# What a nanobody needs to hold the edge strand and glycine-rich loop of a TRASH domain

The surface in question is a mixed one: a small-residue loop near the start of the target, a strand edge carrying alternating charge and grease, and a shallow apolar patch between them. The target is the TRASH domain-containing protein from Sulfodiicoccus acidiphilus, and the binder is a nanobody. Structures and outcomes alike were computed, not measured: each swap was judged by how confident a structure prediction model was in the resulting interface.

Target sequence: MVEGSGCALCGASWGNVWRDVEGTRLFFCCEVCAVGFTNFVERAKRDAGWSKVDRVRIVGDFRGRKGSVESGGERRVYFFTLNSDGSLRTFLRTE

Starting nanobody: QVQLQESGGGLVQPGGSLRLSCAASGTLYTYSGLGWYRQAPGKERELVASIYGRLFENYAESVEGRFTISRDNVKNTLYLQMNSLKPEDTAMYYCRDGHSGSWGQGTQVTVSS

A model of the two together, with the target as the first chain:
Amino acid sequence: MVEGSGCALCGASWGNVWRDVEGTRLFFCCEVCAVGFTNFVERAKRDAGWSKVDRVRIVGDFRGRKGSVESGGERRVYFFTLNSDGSLRTFLRTE
Amino acid sequence: QVQLQESGGGLVQPGGSLRLSCAASGTLYTYSGLGWYRQAPGKERELVASIYGRLFENYAESVEGRFTISRDNVKNTLYLQMNSLKPEDTAMYYCRDGHSGSWGQGTQVTVSS
Repeated sequence: MVEGSGCALCGASWGNVWRDVEGTRLFFCCEVCAVGFTNFVERAKRDAGWSKVDRVRIVGDFRGRKGSVESGGERRVYFFTLNSDGSLRTFLRTE
Repeated sequence: QVQLQESGGGLVQPGGSLRLSCAASGTLYTYSGLGWYRQAPGKERELVASIYGRLFENYAESVEGRFTISRDNVKNTLYLQMNSLKPEDTAMYYCRDGHSGSWGQGTQVTVSS
């Protein structure tokens, strides 16, 4: 049985959505996760004034996620949640 | 095509550390994701951590701040650094290459006093 390594946002092993994000091809279980992940990264870039992100780490689930992003040696951490369509519901810098 | 071999498991006391290694006989694909999974007796296999390229990492909430996934493309090896181990971390740990769907044979981690 062939399965993906897990959806980049939620970790689910099922699905068939692939998207390029920040130059890396990522697997997502569904469009909502793909859109949500992309929305988070783009919002973090806008908030930080960055043109790119070098690293992303995500922990948590739909109740709330901590997303750590890095660019050029700078690091920020955000708490975020998503609406059911993948748009950002909550977005707050916590570090 | 890709064969994976885990190592580094063992018996450790609570609060201890282990570093798991996953050696691959082929090229690990950077874009398709690499992952560590674990399975405790009577439970379903669960994702512990995954890494996509050098840019994206994801962790199970239960291991946040304690485990770190990494890879060395020169050595063709995936790592899982496990710190502050707890009895609930006891499981067989498997590495997986998401592109090929290959699994390793597993390495046992047992955390007990």

Numbering is sequential along each chain, not an antibody scheme. On the target, the loop runs from V2 to G11, the strand edge from D54 to V59, and the apolar patch includes V21, L26 and F37. In the starting model, the binder's CDR2 did most of the work. Its L55, E57 and Y59 paired backbone to backbone with target V56 and I58, its F56 sat in the apolar patch, and its E57 formed salt bridges with target R55 and R57. CDR1 and CDR3 lay over the target loop around G4 and S5, while framework E64 made a salt bridge with target K66.

## 1. Y52T + N58W + G101N

This mutant made two swaps in CDR2 and one in CDR3. Y52 had hydrogen-bonded through its side chain to the backbone of target G6 and packed against A8, L26 and F27. The N58 side chain had hydrogen-bonded to the backbone of target A8 and L9, and G101 only grazed V2 and E3.

Once Y52T + N58W + G101N was in the sequence, predicted affinity was far higher, and all three swaps were carried forward. T52 kept only its packing on target L26, and N101 found no lasting partner. W58 held a hydrogen bond to the L9 backbone and spread over L9, C10, G11 and I58. Binder Y31 also lost its packing on target R25. The broad aromatic surface of W58 probably suited this largely apolar stretch, but the three swaps came together and none can be credited alone.

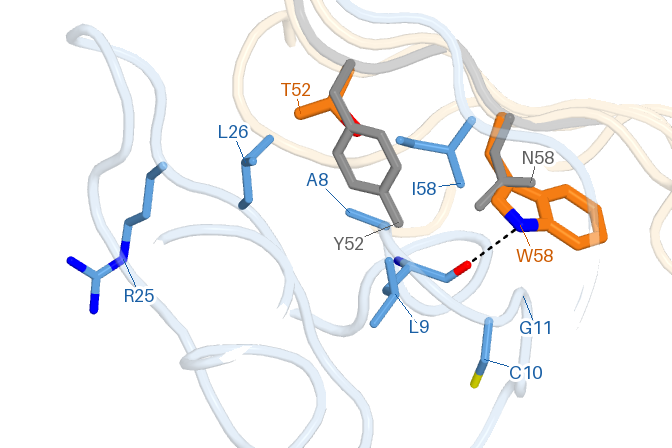
Close-up of Y52T and N58W, with the old side chains in gray, the new ones in orange and target residues including L9, C10, G11, L26 and I58 in blue. Here and below, any dashes link polar atoms that lie close in one sampled model; only those that persist from model to model count as bonds in the text.

## 2. E57D

E57 sits in the middle of CDR2, facing two target arginines. It made salt bridges with R55 and R57, packed on R57, and paired through its backbone with V56 and I58. The swap to D kept the negative charge on a shorter side chain.

E57D was then examined on the working design, and predicted binding to the target was diminished by it, so E57 stayed. Every contact listed for E57 survived in D57. The changes were nearby: L55 picked up packing on target E22 and T24, F56 exchanged T24 for A8, and W58 lost L9. The contacts do not really explain the drop; the shorter reach of aspartate may have made the same salt bridges less favorable.

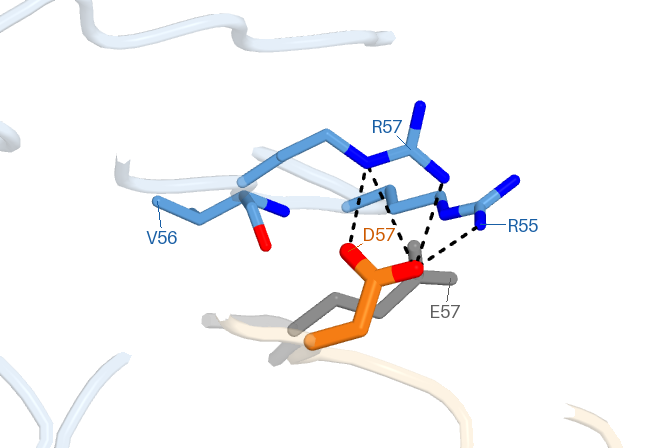
Close-up of E57D beside target residues R55, V56 and R57.

## 3. G98A

G98 lies in CDR3, over the start of the target loop, where its backbone paired with the backbone of target E3. The swap added a single methyl group.

Variant G98A behaved as a compromised binder in the prediction, and G98 was retained. A98 packed on target G4 and S5, and the Y37 side chain gained a hydrogen bond to the S5 backbone, but the backbone pairing with E3 was gone. Even a small side chain may have taken up room that this close backbone contact needed.

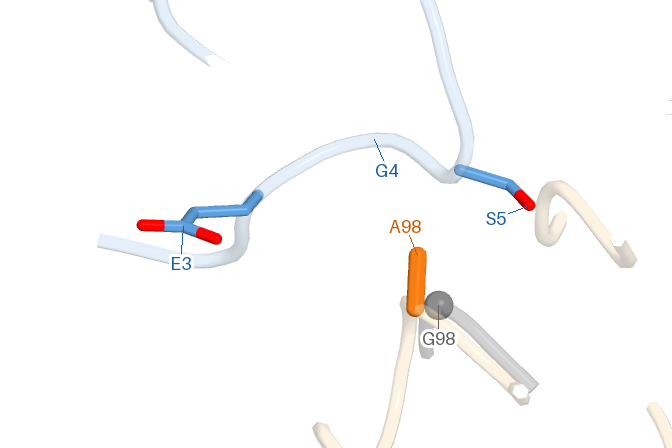
Close-up of G98A beside target residues E3, G4 and S5.

## 4. L55Q

L55, in CDR2, packed on target D54 and paired backbone to backbone with V56. The swap replaced a greasy side chain with a polar, uncharged one of similar size.

L55Q was a large predicted gain for binding, and it joined the working design. Q55 kept both of the old contacts, and elsewhere binder Y37 gained a hydrogen bond to target S13. With so little change in the contacts, the likeliest reason is polarity: glutamine should sit more comfortably than leucine beside a charged aspartate.

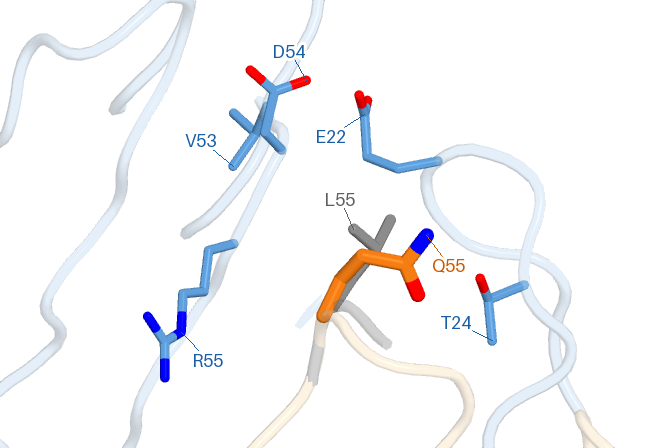
Close-up of L55Q among target residues E22, T24, V53, D54 and R55.

## 5. Q55G + Y59W + H99S

Here two CDR2 positions and one in CDR3 changed together. Q55 packed on target D54 and paired with V56, Y59 paired through its backbone with I58 and packed on V59, and H99 only brushed V2 and E3.

Think of Q55G + Y59W + H99S as a severe predicted downgrade to binding; none of the three was kept. G55 held the backbone pairing but had no side chain to cover D54. W59 kept its pairing with I58 while its packing moved from V59 to R57, and S99 had no steady contact. The Y37 bond to target S13 also disappeared. Losing the glutamine side chain may have contributed, but this mutant cannot separate the three effects.

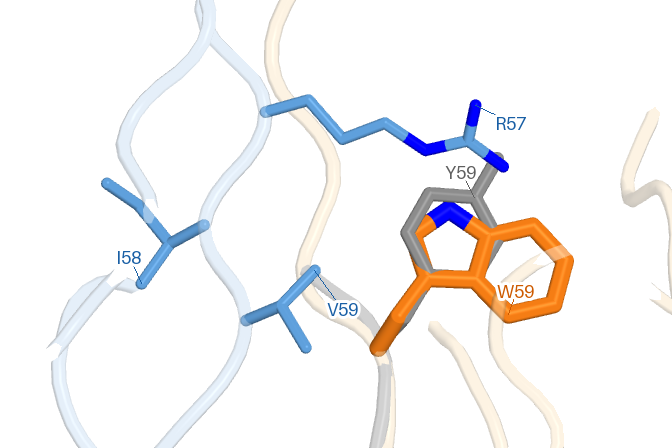
Close-up of Y59W beside target residues R57, I58 and V59.

## 6. E57W

This swap returned to E57 and its salt bridges with target R55 and R57, replacing the acid with a large, uncharged aromatic.

Once E57W was in the sequence, predicted affinity was far lower, and E57 stayed in place. W57 still packed on both arginines and kept its backbone pairing with V56 and I58. Q55 even gained side-chain hydrogen bonds to the backbone of target E22 and V53, though Y37 lost S13 and Y59 lost V59. The plausible cause is the missing negative charge: packing alone did not make up for two salt bridges.

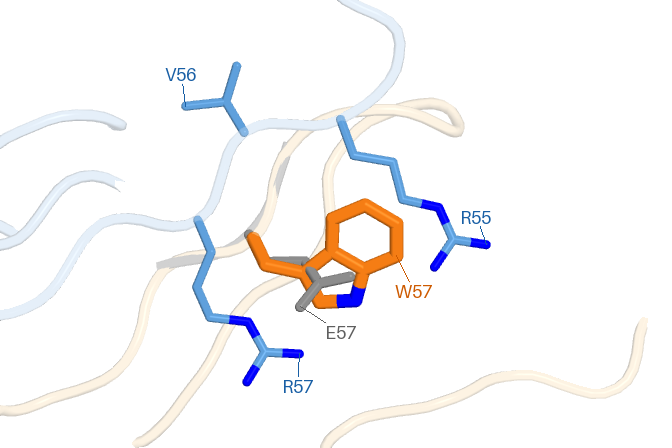
Close-up of E57W beside target residues R55, V56 and R57.

## 7. S50D + E57R + G98F

S50, at the start of CDR2, barely reached target S5. E57 held its two arginines, and G98 now gave a backbone hydrogen bond to S5. The mutant put an acid, a base and a large aromatic at these three positions.

S50D + E57R + G98F was examined as a set, and predicted binding to the target was strongly diminished by it. The working design was left as it was. The model moved the nanobody to a different pose, in which D50 made a salt bridge with target R46, F98 packed on E42, and R57 touched nothing steadily. An arginine facing R55 and R57 would meet like charge, which may have helped drive the shift, but the other two swaps could also have done so.

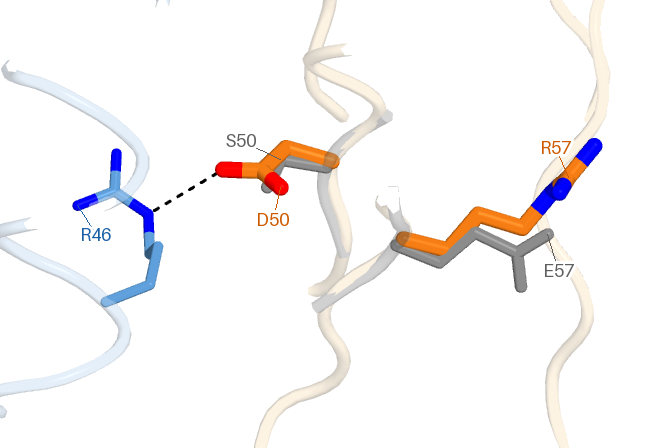
Close-up of S50D and E57R near target residue R46, with the old binder laid onto the new pose.

## 8. G35H + E57Y + H99F

G35, in CDR1, and H99, in CDR3, each made only marginal contact with the target loop, at S5 and at V2 and E3 respectively. E57 was again the well-connected member of the set.

Variant G35H + E57Y + H99F behaved as a badly compromised binder in the prediction, and all three swaps were dropped. The model could not settle on a trustworthy placement, so no new contacts can be read. Tyrosine cannot supply the negative charge that E57 offered the arginines, but the share of blame among the three swaps is unknown.

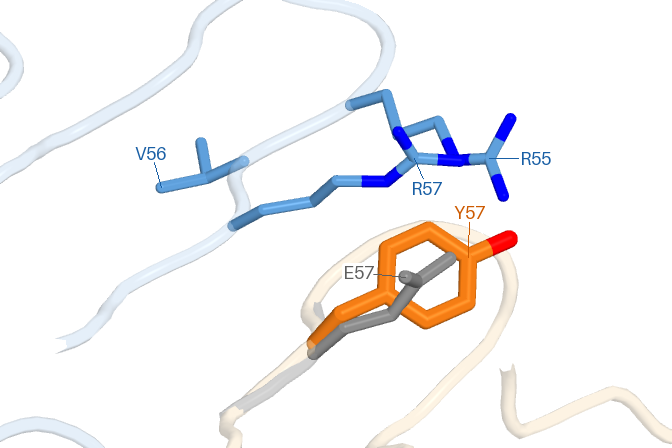
Close-up of E57Y near target residues R55, V56 and R57, with the mutant laid onto the earlier design's pose.

## 9. Y59L

Y59 closes the CDR2 strand, pairing through its backbone with target I58 and packing on V59. The swap exchanged its aromatic ring for a smaller aliphatic side chain.

Y59L was predicted to be binding-neutral, and the working design kept Y59. L59 retained the backbone pairing with I58 and packed on target R57 instead of V59. The preserved backbone contact probably mattered more here than the exact side chain.

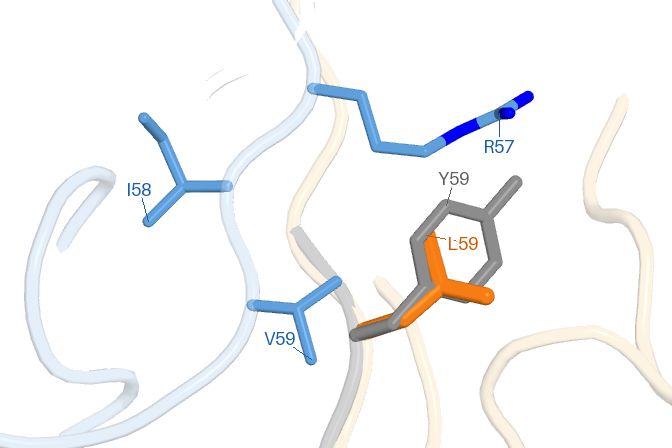
Close-up of Y59L beside target residues R57, I58 and V59.

## 10. E57R

This mutant reversed the charge at E57 with no other change, placing a positive side chain where the negative one had bridged target R55 and R57.

Think of E57R as a severe predicted downgrade to binding; E57 was kept. No reliable pose emerged, so the new side chain's contacts are unknown. Repulsion between like charges is the simplest explanation.

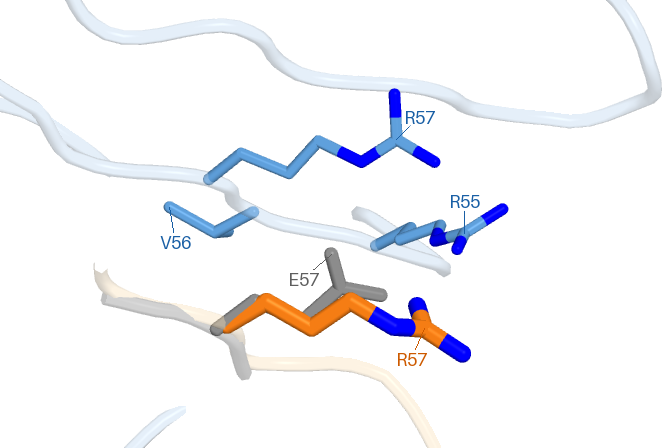
Close-up of E57R near target residues R55, V56 and R57, with the mutant laid onto the earlier design's pose.

## 11. G98I

G98, in CDR3, donated no side chain to the interface; its contribution was a backbone hydrogen bond to target S5. The swap introduced a bulky, branched aliphatic group.

Once G98I was in the sequence, predicted affinity was far lower, and G98 remained. I98 packed on target G4 and S5, but the backbone bond from position 98 was lost, as were the one from R96 to S5 and the Y37 bond to S13. The added bulk probably disturbed the close approach of CDR3 to the loop.

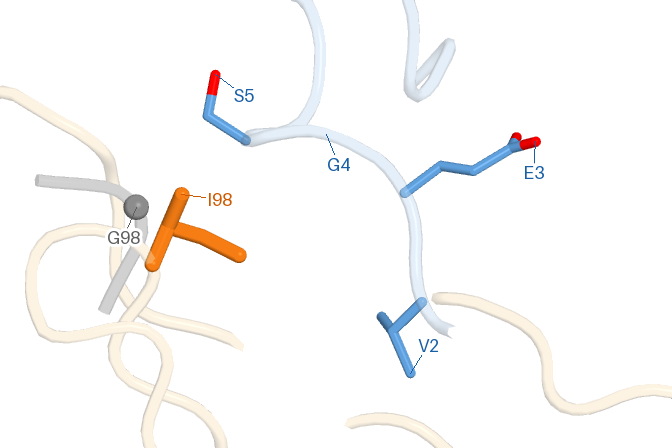
Close-up of G98I beside target residues V2, E3, G4 and S5.

## 12. G98M

The same glycine, with the same backbone bond to target S5, was swapped for a long, flexible, unbranched side chain.

G98M was examined in the same setting, and predicted binding to the target was greatly diminished by it, leaving G98 in the working design. M98 also packed on G4 and S5. The backbone hydrogen bonds to S5 from positions 33, 96 and 98 all vanished, along with the Y37 bond to S13. As before, side-chain bulk appears to have cost more than its packing returned.

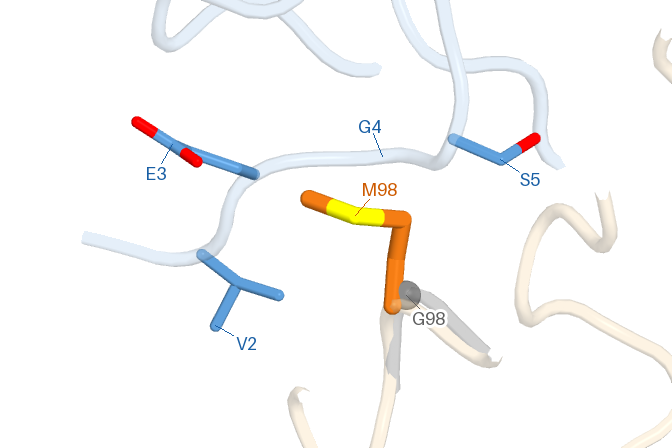
Close-up of G98M beside target residues V2, E3, G4 and S5.

## 13. G35T + G53V + W58L

Two glycines and a tryptophan changed here. G35 and G53 only skirted target S5 and T24, whereas W58 hydrogen-bonded to the L9 backbone and covered L9, C10, G11 and I58.

Variant G35T + G53V + W58L behaved as a severely compromised binder in the prediction, and none of it was kept. There was no dependable pose to inspect. Leucine offers less surface than tryptophan and cannot hydrogen-bond through its side chain, which may have hurt, but the added bulk at the two glycines is equally open to suspicion.

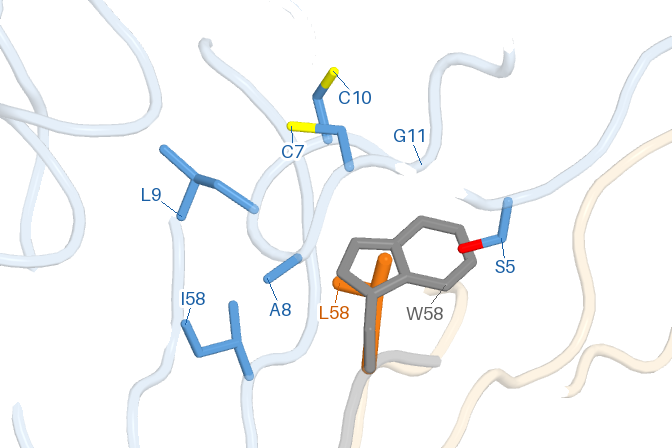
Close-up of W58L near target residues including A8, L9, C10, G11 and I58.

## 14. G33W

G33, in CDR1, gave a backbone hydrogen bond to target S5 and had no side chain to offer. The swap put a large aromatic over the same loop.

G33W was a clear predicted gain for binding, and W33 entered the working design. It packed on target S5 and G6, and its side chain hydrogen-bonded to the G6 backbone. Q55 gained a bond to the V53 backbone. In exchange, the backbone bonds to S5 from positions 33, 96 and 98 were lost, as was the Y37 bond to S13. The broad aromatic face probably suited the small residues of this loop well enough to outweigh those losses.

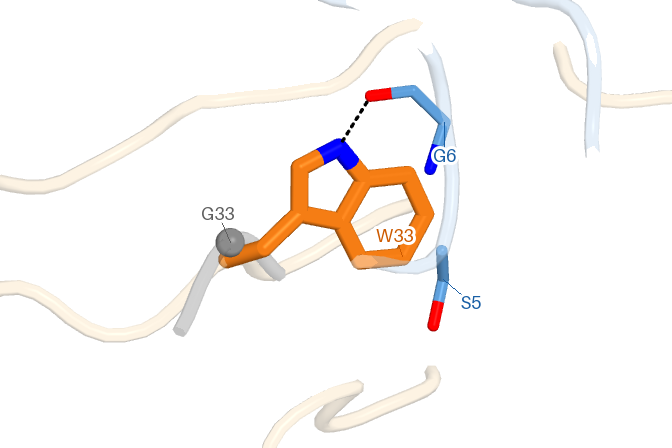
Close-up of G33W beside target residues S5 and G6.

## 15. T52E

T52, in CDR2, packed on target L26 in the apolar patch. The swap placed a longer, negatively charged side chain there.

Think of T52E as a severe predicted downgrade to binding; T52 was retained. The model gave no pose firm enough to show where E52 went. A charge set against a greasy leucine is a likely reason.

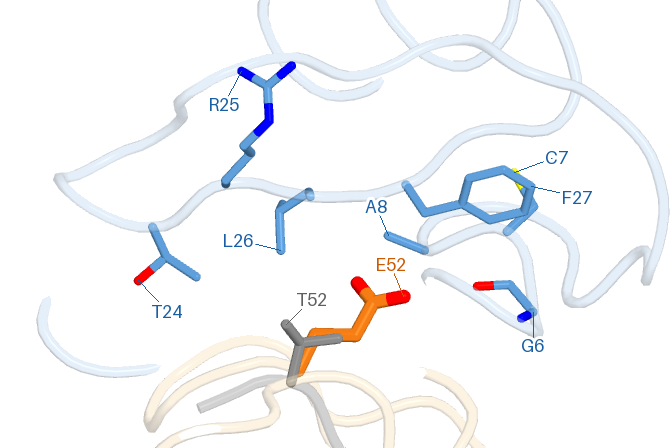
Close-up of T52E near target residues including G6, A8, T24, L26 and F27, with the mutant laid onto the earlier design's pose.

## 16. Y31V

Y31, in CDR1, made only glancing contact with target T24. The swap removed its ring and hydroxyl.

Once Y31V was in the sequence, predicted affinity was essentially unchanged, and the working design kept Y31. V31 had no steady contact, and the Q55 bond to the V53 backbone dropped out. A residue at the margin had little to lose.

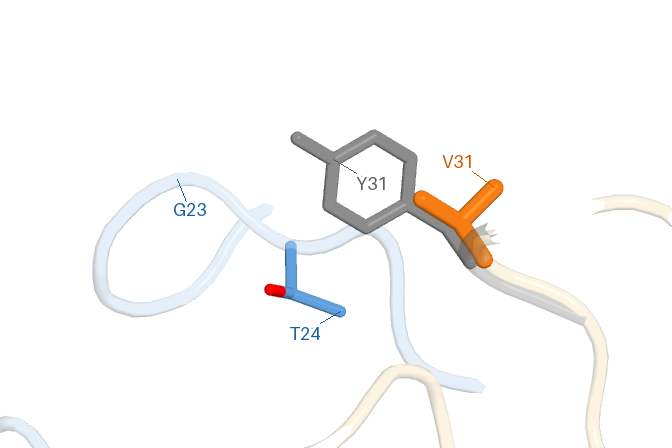
Close-up of Y31V near target residues G23 and T24.

## 17. Q55L + F56L + W58N

All three swaps fell in CDR2. Q55 hydrogen-bonded to target T24 and the V53 backbone, packed on D54 and paired with V56. F56 filled the patch formed by V21, T24, L26, F37 and V56, and W58 covered L9, C10, G11 and I58.

Q55L + F56L + W58N was examined as a set, and predicted binding to the target was diminished by it, so all three original residues stayed. L55 turned to V21, E22, T24 and F37, and L56 packed on A8, F37, V56 and I58. N58 bonded to the A8 backbone but packed only on I58. Some contacts were gained, including a W33 bond to the C7 backbone. Less aromatic surface and fewer polar contacts may explain the result, though not which swap mattered most.

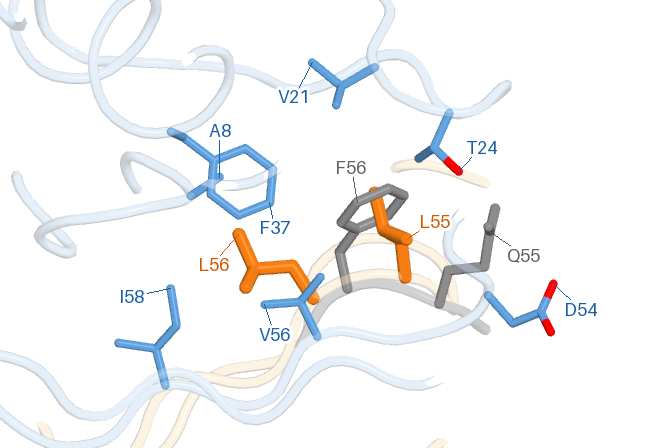
Close-up of Q55L and F56L among target residues including V21, T24, F37, D54 and V56.

## The best design

The best design overall was therefore the working design as G33W left it: the start plus G33W, Y52T, L55Q, N58W and G101N. It was predicted to bind far better than the start, with a confidently modelled interface, though whether it truly binds is unknown.

Final nanobody: QVQLQESGGGLVQPGGSLRLSCAASGTLYTYSWLGWYRQAPGKERELVASITGRQFEWYAESVEGRFTISRDNVKNTLYLQMNSLKPEDTAMYYCRDGHSNSWGQGTQVTVSS

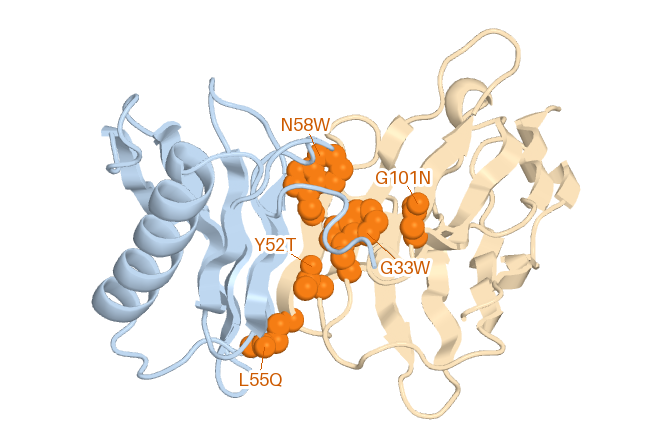
The whole final complex, with the target in pale blue, the binder in pale orange and the side chains that differ from the start as orange spheres.

## What this target wants from a binder

The predictions favor a CDR2 strand laid along the target's D54 to V59 edge, with glutamate at position 57 facing R55 and R57. Aspartate was worse there, and tryptophan and arginine much worse; tyrosine failed only in company. Both negative charge and glutamate's length seem to matter.

Position 55 favors glutamine over leucine beside D54, a result seen cleanly in the single swap. Position 33 favors tryptophan over S5 and G6. Position 58 also appears to favor tryptophan, along L9 to G11, but every change there came with others, so that lesson is less certain. The same caution applies to phenylalanine at 56 in the apolar patch.

Position 98 favors glycine: alanine, isoleucine and methionine each weakened the prediction, so bulk is best avoided there. Position 52 should not carry a negative charge against L26; threonine served, though its own benefit was never isolated. Positions 31 and 59 look more forgiving, since Y31V and Y59L changed little, and they are reasonable places to adjust other properties of the binder.